An asparagine in an exposed loop is the landmark of this site on the target, cytochrome C biogenesis protein CcdA. Helices lie to one side of that loop, and strands bearing aromatic residues to the other. The binder is an antibody Fv. All structures and binding effects here are computed predictions, not laboratory measurements.

Target: MYIVIFITAKDKAEAEKIARHLVSHKLAACVNISSGVESFFWWENKIDTASEVLLIVKSKKSLFKKIVAAVRAVHSYNVPEIIALPVIDGHKDYLKWINDSLRKK

Starting design: VH: EVQLVESGGGLVQPGGSLRLSCAASGFDIDDFKIHWVRQAPGKGLEWVASIGAVVDLTYYADSVKGRFTISADTSKNTAYLQMNSLRAEDTAVYYCARRSSDDDPSVGTFLFYWGQGTLVTVSS VL: DIQMTQSPSSLSASVGDRVTITCRASQSSGSLTAWYQQKPGKAPKLLIYSASNLQSGVPSRFSGSRSGTDFTLTISSLQPEDFATYYCQQIDIRGPDITFGQGTKVEIK

Modelled complex:
């Protein structure tokens, strides 16, 4: 089952190191990095904000636990956002490319 | 079998430098952050620095930024803490520590493995 | 920027006593907390994780609970090996920081 994983990082430098690590170890076929993310959340009984960077990771469910472990080994946040969404459909050639770009286990 | 062994502590004058080592065995330091936590005599625990060795991402407490540098040599499975511009308030036992291997985030966030500690004394 | 206030700073108790230690967080958000035991000359040992879960190998006389920003460690019947210093910990979920309480020394009466 193909998945898309959202990971939020403190800044672009951290995001680039995480992305390079995941792709080079074939845990992800591709990682998109989106800057200019503004986050709104409850903190200290107030709504707080932060500027963050979003990583969009293309992979397979069979690798999810390994991706979580790899990200947690380096991530600045003690509790990083690492959430997966199922790919319910996709262009067959693109999905094949994702599979061929990934380690088998 | 996971073990962490600190070394390199000793007596140093204010303004001096010292390098601590944290030798890891039973796991690969590329797979886990390594943390330094210190304890001044008769005082509580204070986090100092952390490293994600595989991509060389480093994090520091405000009290040590600019003076301490955490690093790793993955070929030796060892993390280091280079301490410069030492002050009397840096006198402490320095521990290295690592989280558990548990996949559950609520368990695997806390420091389960600790070394025995190495004493750093900063005194004239 | 979590600040932990631990109380009491020390207490004296007898074997068999019920002991309660309290830790108050400065913030209401995120409650990934832990309790550690430390004996003289030794590294801290994880007892309780995520406020109330007992770490493997820790005796059942230890328990943890949460009410809002107040966290409690309870020893139901104190044993000779329980005389030690206890630390609460809370983590900053959105940063690398790790914060410990000031500690509570449990001494024999």
């Amino acid at each position: 089952m193909y998945i898309v994983i959202f990971i939020t990082a403190k800044d672009k430098a951290e995001a680039e190191k995480i992305a390079r690590h995941l792709v080079s170890h074939k845990l992800a076929a591709c990682v998109n990095i989106s800057s200019g993310v503004e986050s709104f959340f409850w903190w200290e009984n107030k709504i707080d904000t932060a500027s963050e960077v979003l990583l969009i990771v293309k992979s397979k469910k069979s690798l999810f636990k390994k991706i979580v472990a790899a990200v947690r080994a380096v991530h600045s946040y003690n509790v990083p956002e690492i959430i997966a969404l199922p790919v319910i459909d996709g262009h067959k050639d693109y999905l094949k490319w994702i599979n061929d770009s990934l380690r088998k286990k | 079998e996971v073990q962490l062994v600190e070394s390199g502590g000793g007596l140093v004058q204010p303004g001096g430098s010292l390098r601590l080592s944290c030798a890891a065995s039973g796991f690969d330091i590329d797979d886990f952050k390594i943390h330094w936590v210190r304890q001044a005599p008769g005082k509580g625990l204070e986090w100092v620095a952390s490293i994600g060795a595989v991509v060389d991402l480093t994090y520091y407490a405000d009290s040590v930024k600019g003076r301490f540098t955490i690093s790793a040599d993955t070929s030796k499975n060892t993390a280091y803490l280079q301490m410069n511009s030492l002050r009397a308030e840096d006198t402490a036992v320095y521990y290295c520590a690592r989280r558990s291997s548990d996949d559950d985030p609520s368990v695997g966030t806390f420091l389960f493995y600790w070394g025995q500690g190495t004493l750093v004394t900063v005194s004239s | 920027d979590i600040q932990m206030t631990q109380s009491p700073s020390s207490l004296s108790a007898s074997v068999g006593d019920r002991v309660t230690i309290t830790c108050r967080a400065s913030q209401s958000s995120g409650s990934l907390t832990a309790w550690y035991q430390q004996k003289p000359g030794k590294a801290p040992k994880l007892l309780i994780y995520s406020a109330s879960n007992l770490q493997s190998g820790v005796p059942s006389r230890f328990s943890g609970s949460r009410s809002g920003t107040d966290f409690t460690l309870t020893i139901s019947s104190l044993q000779p090996e329980d005389f030690a210093t206890y630390y609460c910990q809370q983590i900053d979920i959105r940063g690398p920081d790790i914060t410990f309480g000031q500690g509570t020394k449990v001494e024999i009466k």

Numbering is sequential along each chain rather than by an antibody scheme. Binder residues carry VH or VL, and unlabelled residues belong to the target.

At the start, CDR-L3 surrounds the asparagine, Asn78, with backbone hydrogen bonds, while VL Arg94 forms a salt bridge with Glu52. CDR-H2 covers Lys17, His21 and Val74 on the helices. Each variant is built on the working design, the best found so far.

## Variant 1

If the binder takes on VH Tyr59 to Ser, VH Arg99 to Asp and VL Pro96 to Tyr, its predicted engagement is severely impaired. Beforehand, VH Tyr59 hydrogen-bonds to the backbone of Val74 and Ser76, VH Arg99 lies against the like-charged Arg72, and VL Pro96 grazes Ser76 and Asn78. The variant cannot be placed reliably, so its contacts are unknown. Serine may be too short to replace the tyrosine's bonds. The starting design stays.

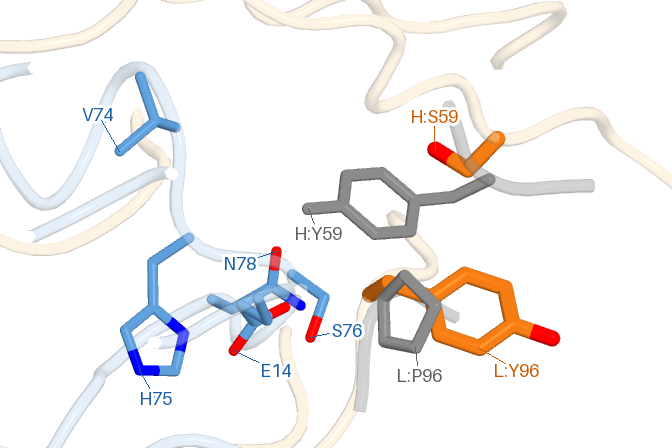
VH Tyr59 to Ser and VL Pro96 to Tyr, with old side chains gray, new ones orange, and target residues including Val74, Ser76 and Asn78 blue. Only one of the repeated predictions is pictured each time, with dashes for its possible hydrogen bonds; only those that persist from model to model count as bonds in the text.

## Variant 2

Following VH Val54 to Ala, VH Ser101 to Ala and VL Gly95 to Ser, the modelled complex shows improved binding. VH Ala54 gives up most of the valine's contact with His21, and VH position 101 has no steady contact either way. VL Ser95 keeps the glycine's backbone bonds to Asn78, while VL Pro96 settles against Ser76. Replacing flexible glycine may steady the loop, though no edit is tested alone. All three enter the working design.

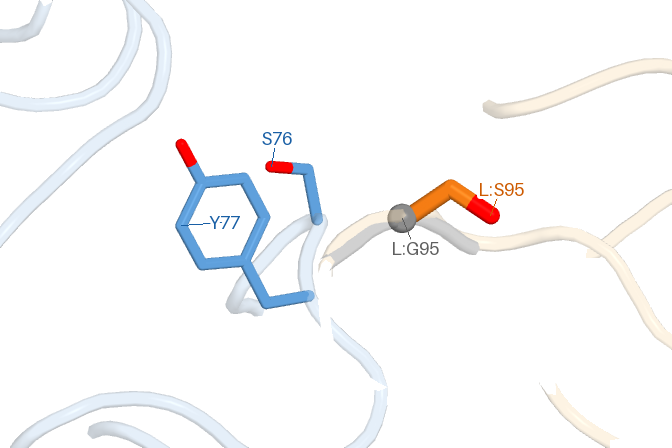
VL Gly95 to Ser, beside Ser76 and Tyr77.

## Variant 3

If VH Asp56 to Phe, VL Ser29 to Met and VL Arg94 to Tyr are introduced, the computed verdict is a large impairment. VL Tyr94 rests on Phe41 and Tyr77 but lacks the charge to pair with Glu52, a plausible cause. There are other suspects: VL Met29 trades a hydrogen bond to Glu44 for contact with Trp43, and although VH Phe56 keeps its backbone bond to Lys17, VH Val55 loses its own. The edits are dropped.

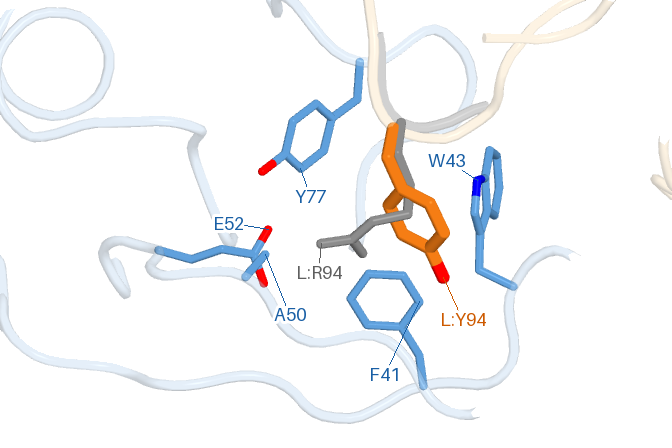
VL Arg94 to Tyr, with Phe41, Trp43, Glu52 and Tyr77.

## Variant 4

Under VL Asp92 to Ile, VL Pro96 to Ser and VL Asp97 to Ser, predicted affinity hardly moves. VL positions 92 and 97 still bond to Asn78 through their backbones, which probably explains why the acids can be replaced. VL Ser96 adds a backbone bond with Ser76 without evident net benefit. The working design stands.

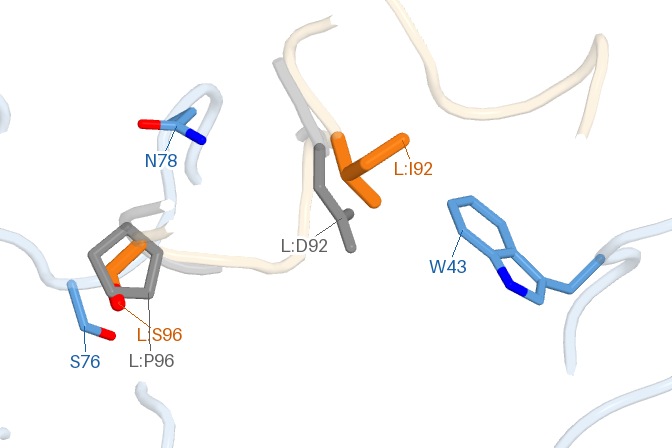
VL Asp92 to Ile and VL Pro96 to Ser, near Trp43, Ser76 and Asn78.

## Variant 5

The set of VH Asp104 to Thr, VL Gly30 to Ser and VL Arg94 to Lys is predicted to roughly preserve the working design's affinity. The first two positions have little or no target contact. VL Lys94 shifts from Trp43 to Tyr77 but keeps both Phe41 and the Glu52 salt bridge, suggesting that either long, positive side chain can serve. Nothing is carried forward.

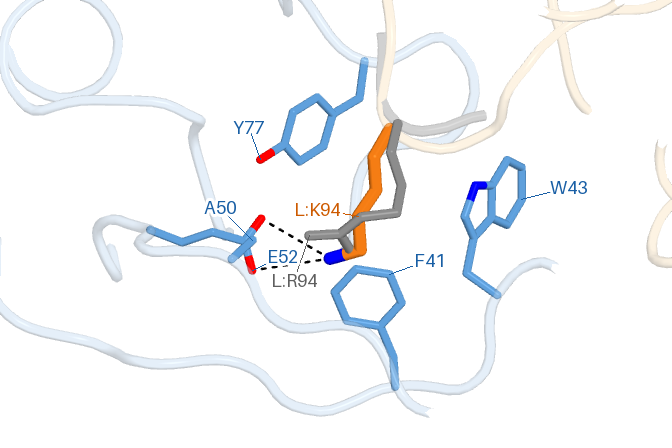
VL Arg94 to Lys, with Phe41, Trp43, Glu52 and Tyr77.

## Variant 6

Combining VH Gly52 to Asn, VL Ser95 to Asp and VL Pro96 to Leu is highly unfavorable for predicted binding. No dependable arrangement of the complex emerges. In the working design, VH Gly52 skims Ala73 and Val74, VL Ser95 bonds to Asn78, and VL Pro96 rests on Ser76. Every replacement is larger, so crowding is one possibility. The variant is set aside.

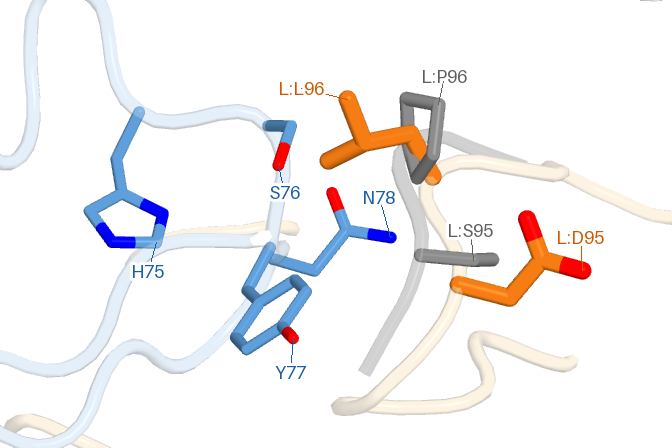
VL Ser95 to Asp and VL Pro96 to Leu, laid onto the earlier design's pose near Ser76, Tyr77 and Asn78.

## Variant 7

If the binder takes on VH Ile51 to Asn, VH Asp102 to Met and VL Ser95 to Ala, its engagement is expected to weaken. VL Ala95 retains the bonds to Asn78, but VL Pro96 leaves Ser76, and VH Met102 loses the aspartate's faint contact with Arg72. VH position 51 has no steady target contact, though a polar residue there might unsettle the antibody itself. The contacts give no clear cause, and the edits are discarded.

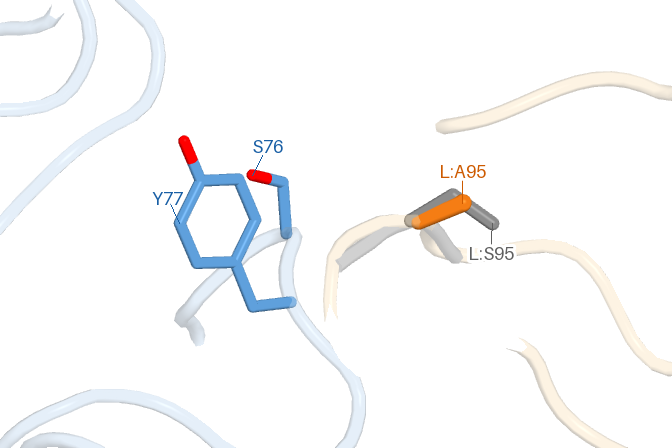
VL Ser95 to Ala, beside Ser76 and Tyr77.

## Variant 8

Following VH Asp31 to Tyr, VH Asp103 to Val and VL Gly30 to Met, the complex shows much weaker predicted binding. All three positions go from glancing contact to packing: VH Tyr31 on Ala70, VH Val103 on Lys65 and Val68, and VL Met30 on Trp43. Meanwhile VH Asp56 loses its bond to Lys17. Removing an acid near the positive Lys65 and Arg72 may also cost something. Added packing does not guarantee a gain, and the working design stays.

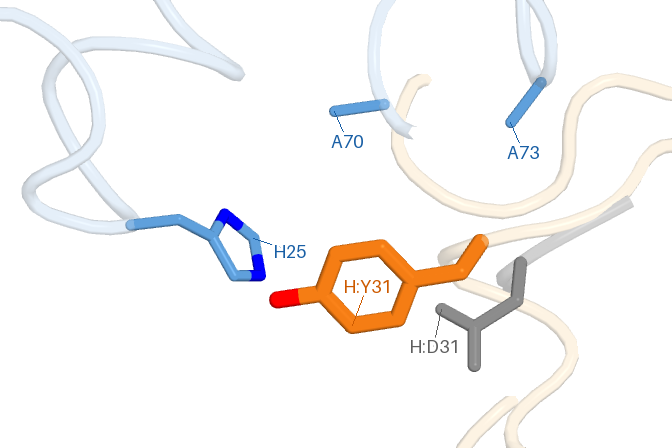
VH Asp31 to Tyr, with His25, Ala70 and Ala73.

## Variant 9

If VL Ser29 to Met, VL Asp92 to Ile and VL Asp97 to Pro are introduced, the prediction is impaired binding. VL Pro97 loses the backbone bond to Asn78, a likely cause, since proline has no amide hydrogen to donate. VL Ile92 keeps the aspartate's contacts, as in variant 4. VL Met29 exchanges the Glu44 bond for contact with Trp42 and may contribute too. None is kept.

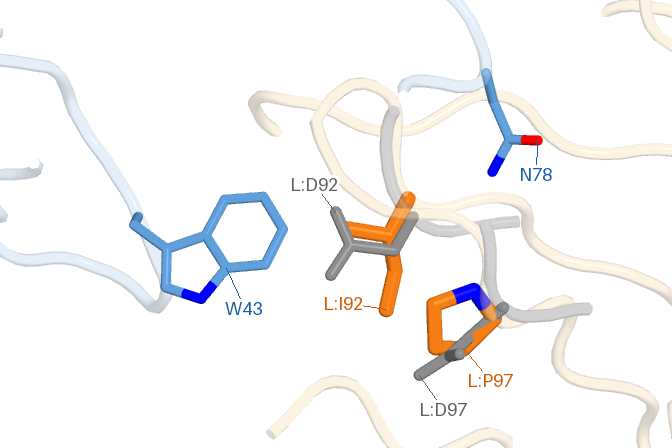
VL Asp92 to Ile and VL Asp97 to Pro, near Trp43 and Asn78.

## Variant 10

Under VH Val55 to Thr, VL Asp92 to Leu and VL Arg94 to Tyr, computed affinity falls sharply. VH Thr55 still meets Lys17, His21 and Val74, but it is more polar, and both it and VH Asp56 lose their backbone bonds to Lys17. VL Leu92 preserves the old contacts. VL Tyr94 again forfeits the Glu52 salt bridge, strengthening the inference that this charge pair matters. The edits are dropped.

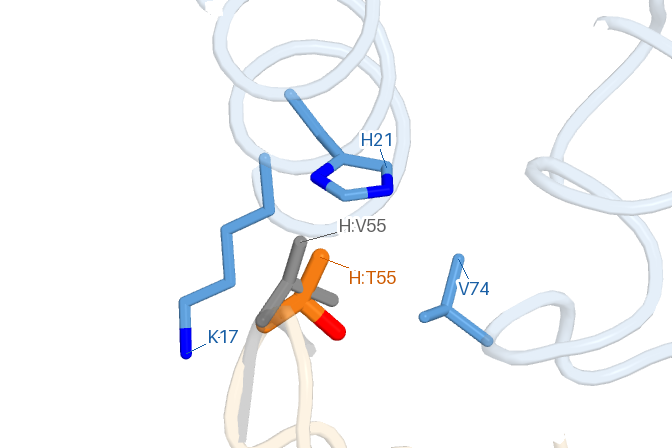
VH Val55 to Thr, with Lys17, His21 and Val74.

## Variant 11

Together, VH Leu57 to Met, VH Asp104 to Glu and VL Ile91 to Pro are predicted to leave affinity about level. VH Met57 keeps Lys17 while swapping Val74 for Glu14, VL Pro91 still lies against Asn78, and VH Glu104 stays clear of the target. A new salt bridge from VH Asp102 to Arg72 may offset two lost contacts, VH Asp56 with Lys17 and VL Asp92 with Trp43. The working design is unchanged.

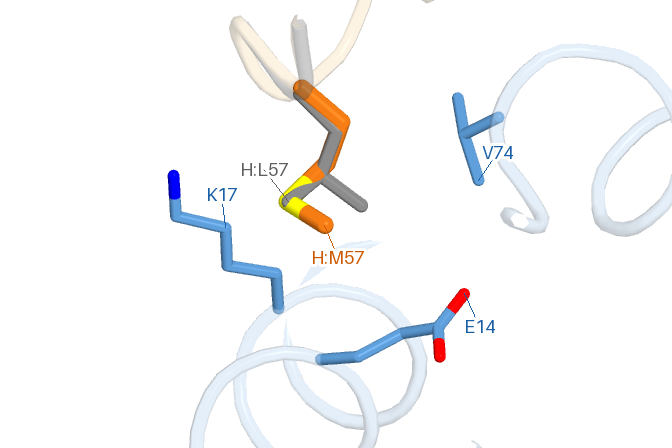
VH Leu57 to Met, with Glu14, Lys17 and Val74.

## Variant 12

The combination of VH Val55 to Leu, VL Ser29 to Gly and VL Asp97 to Glu is essentially neutral for modelled binding. VH Leu55 keeps the valine's contacts and reaches Ile18, and VL Glu97 maintains the backbone bond to Asn78. VL Gly29 loses the Glu44 bond and VH Asp56 the Lys17 bond, while VH Val107 gains one to Arg72. These changes appear to balance, and the edits are not adopted.

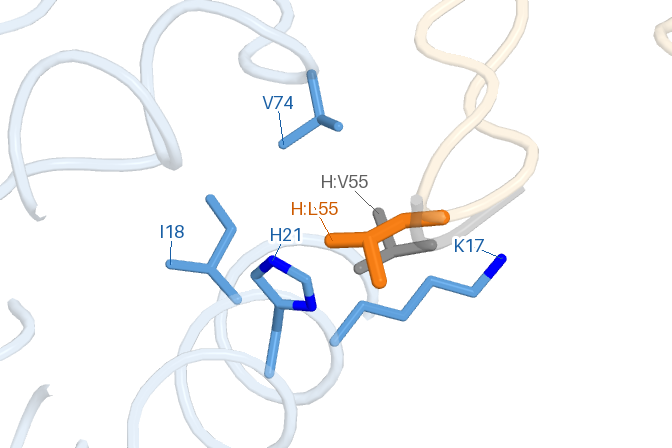
VH Val55 to Leu, with Lys17, Ile18, His21 and Val74.

## Variant 13

If the binder takes on VH Phe32 to Leu, VL Ser29 to Gly and VL Ile91 to Ser, its predicted engagement is impaired. VH Leu32 still brushes Ala73, and VL Ser91 still meets Asn78. VL Gly29 loses the Glu44 bond, but variant 12 tolerates that. The contacts leave the decline unexplained; perhaps shrinking two hydrophobic residues weakens support for the loops. The working design stands.

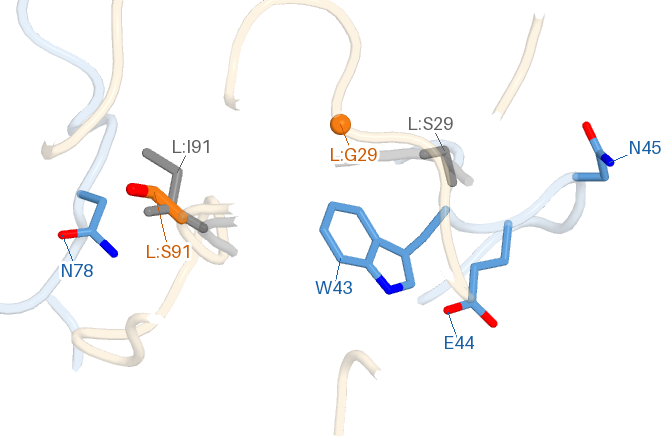
VL Ile91 to Ser and VL Ser29 to Gly, near Trp43, Glu44 and Asn78.

## Variant 14

Following VH Arg99 to Lys, VL Ser29 to Val and VL Asp92 to Ser, the complex shows nearly unchanged computed binding. VH Lys99 no longer packs against Arg72 but leaves a positive charge beside it. VL Val29 loses the Glu44 bond, and VL Ser92 releases Trp43 while its backbone holds Asn78. New contacts, VH Val107 with Arg72 and VL Arg94 with Tyr77, may compensate. Nothing is carried forward.

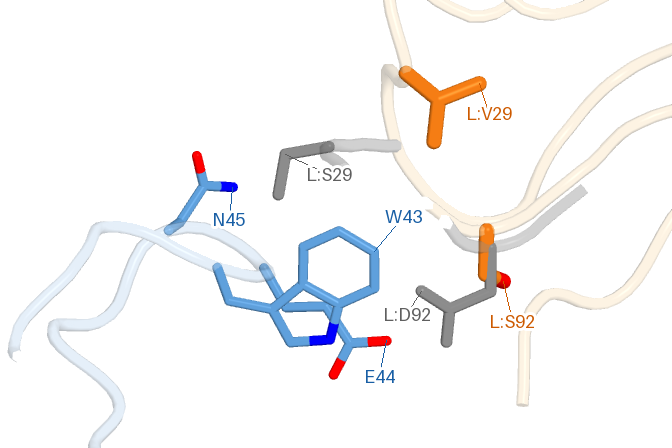
VL Asp92 to Ser and VL Ser29 to Val, near Trp43, Glu44 and Asn45.

## Variant 15

If VH Arg99 to Met, VH Asp104 to Glu and VL Ser95 to Asn are introduced, the expected result is weaker binding. VH Met99 removes the like charge beside Arg72 but also most of the contact, and VH Glu104 remains off the target. VL Asn95 loses the backbone-to-backbone bond with Asn78, and VL Pro96 leaves Ser76, suggesting that the larger side chain disturbs the loop. VH Val55 also loses its Lys17 bond. The variant is set aside.

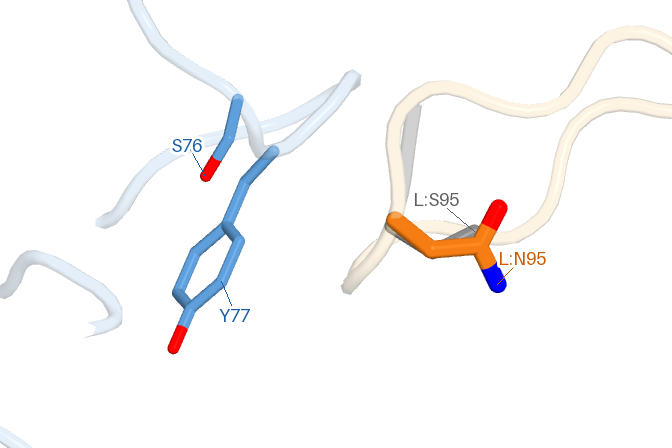
VL Ser95 to Asn, beside Ser76 and Tyr77.

## Variant 16

Under VH Val55 to Trp, VH Thr109 to Trp and VL Ser29 to Val, predicted affinity drops steeply. The modelled complex is too uncertain to assign contacts. Variant 14 tolerates VL Val29, so suspicion falls on the tryptophans. VH Val55 fits against Lys17, His21 and Val74, VH Thr109 borders Arg72, Asn78 and Val79, and either place may lack room for an indole ring. The edits are discarded.

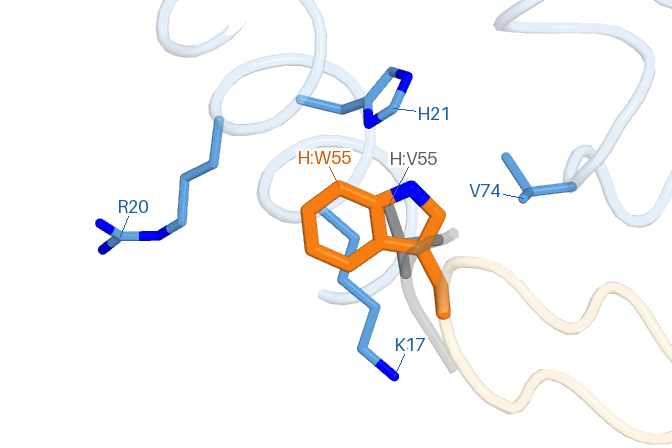
VH Val55 to Trp, with Lys17, Arg20, His21 and Val74.

## Variant 17

The set of VL Ile91 to Leu, VL Ile93 to Thr and VL Ile98 to Leu is predicted to enhance affinity over the working design. VL Leu91 stays against Asn78, which VL Leu98 now lightly touches. VL Thr93 gives up Trp43 but keeps the backbone bonds with Asn78 and Val79; like isoleucine, threonine is beta-branched and suits an extended backbone. VL Arg94 gains Tyr77, while VL Pro96 leaves Serix76, so that contact seems dispensable. A subtly better loop fit is plausible, but no single edit can be credited. All three are kept.

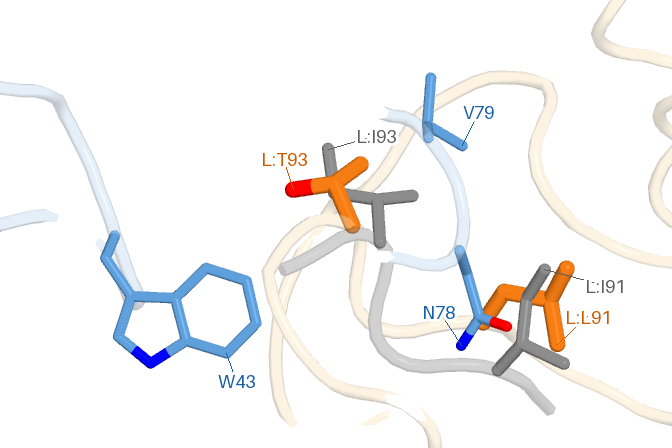
VL Ile93 to Thr and VL Ile91 to Leu, with Trp43, Asn78 and Val79.

## What the target wants

Variant 17 is the overall best, with predicted binding far better than at the start. It carries VH Ala54 and VH Ala101, with VL Leu91, VL Thr93, VL Ser95 and VL Leu98.

Final design: VH: EVQLVESGGGLVQPGGSLRLSCAASGFDIDDFKIHWVRQAPGKGLEWVASIGAAVDLTYYADSVKGRFTISADTSKNTAYLQMNSLRAEDTAVYYCARRSADDDPSVGTFLFYWGQGTLVTVSS VL: DIQMTQSPSSLSASVGDRVTITCRASQSSGSLTAWYQQKPGKAPKLLIYSASNLQSGVPSRFSGSRSGTDFTLTISSLQPEDFATYYCQQLDTRSPDLTFGQGTKVEIK

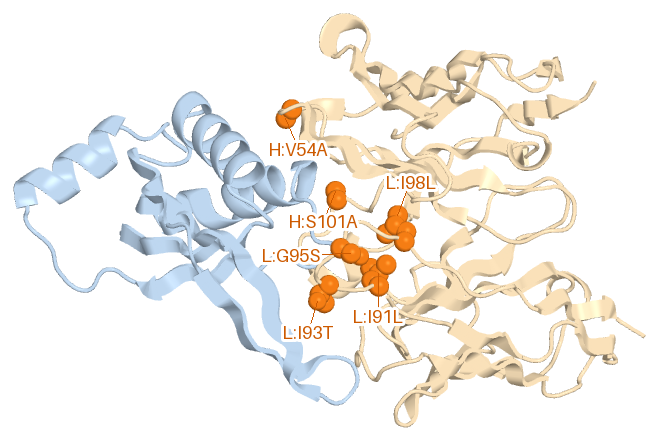
The final complex, with the target pale blue, the binder pale orange, and side chains that differ from the start as orange spheres.

The predictions favor a CDR-L3 that holds Asn78 through the backbone of VL positions 92, 93, 95 and 97. Side chains can vary at VL 92 and VL 97, apart from proline at the latter. Serine fares best at VL 95, and nonpolar residues at VL 91. VL 94 calls for arginine or lysine, able to lie on Phe41 and pair with Glu52.

On the helical side, the models favor a moderate aliphatic residue at VH 55 and VH 57, near Lys17 and Val74. The best design also retains hydrogen bonds from VH Lys33 and VH Tyr59 to the target backbone, and from the backbone of VH Gly108 to Arg72.

Because the edits come in groups, these preferences remain inferences. They argue against tyrosine at VL 94, tryptophan at VH 55 or VH 109, larger residues at VL 95 and VL 96, and adding hydrophobic bulk around the rim merely to gain contact.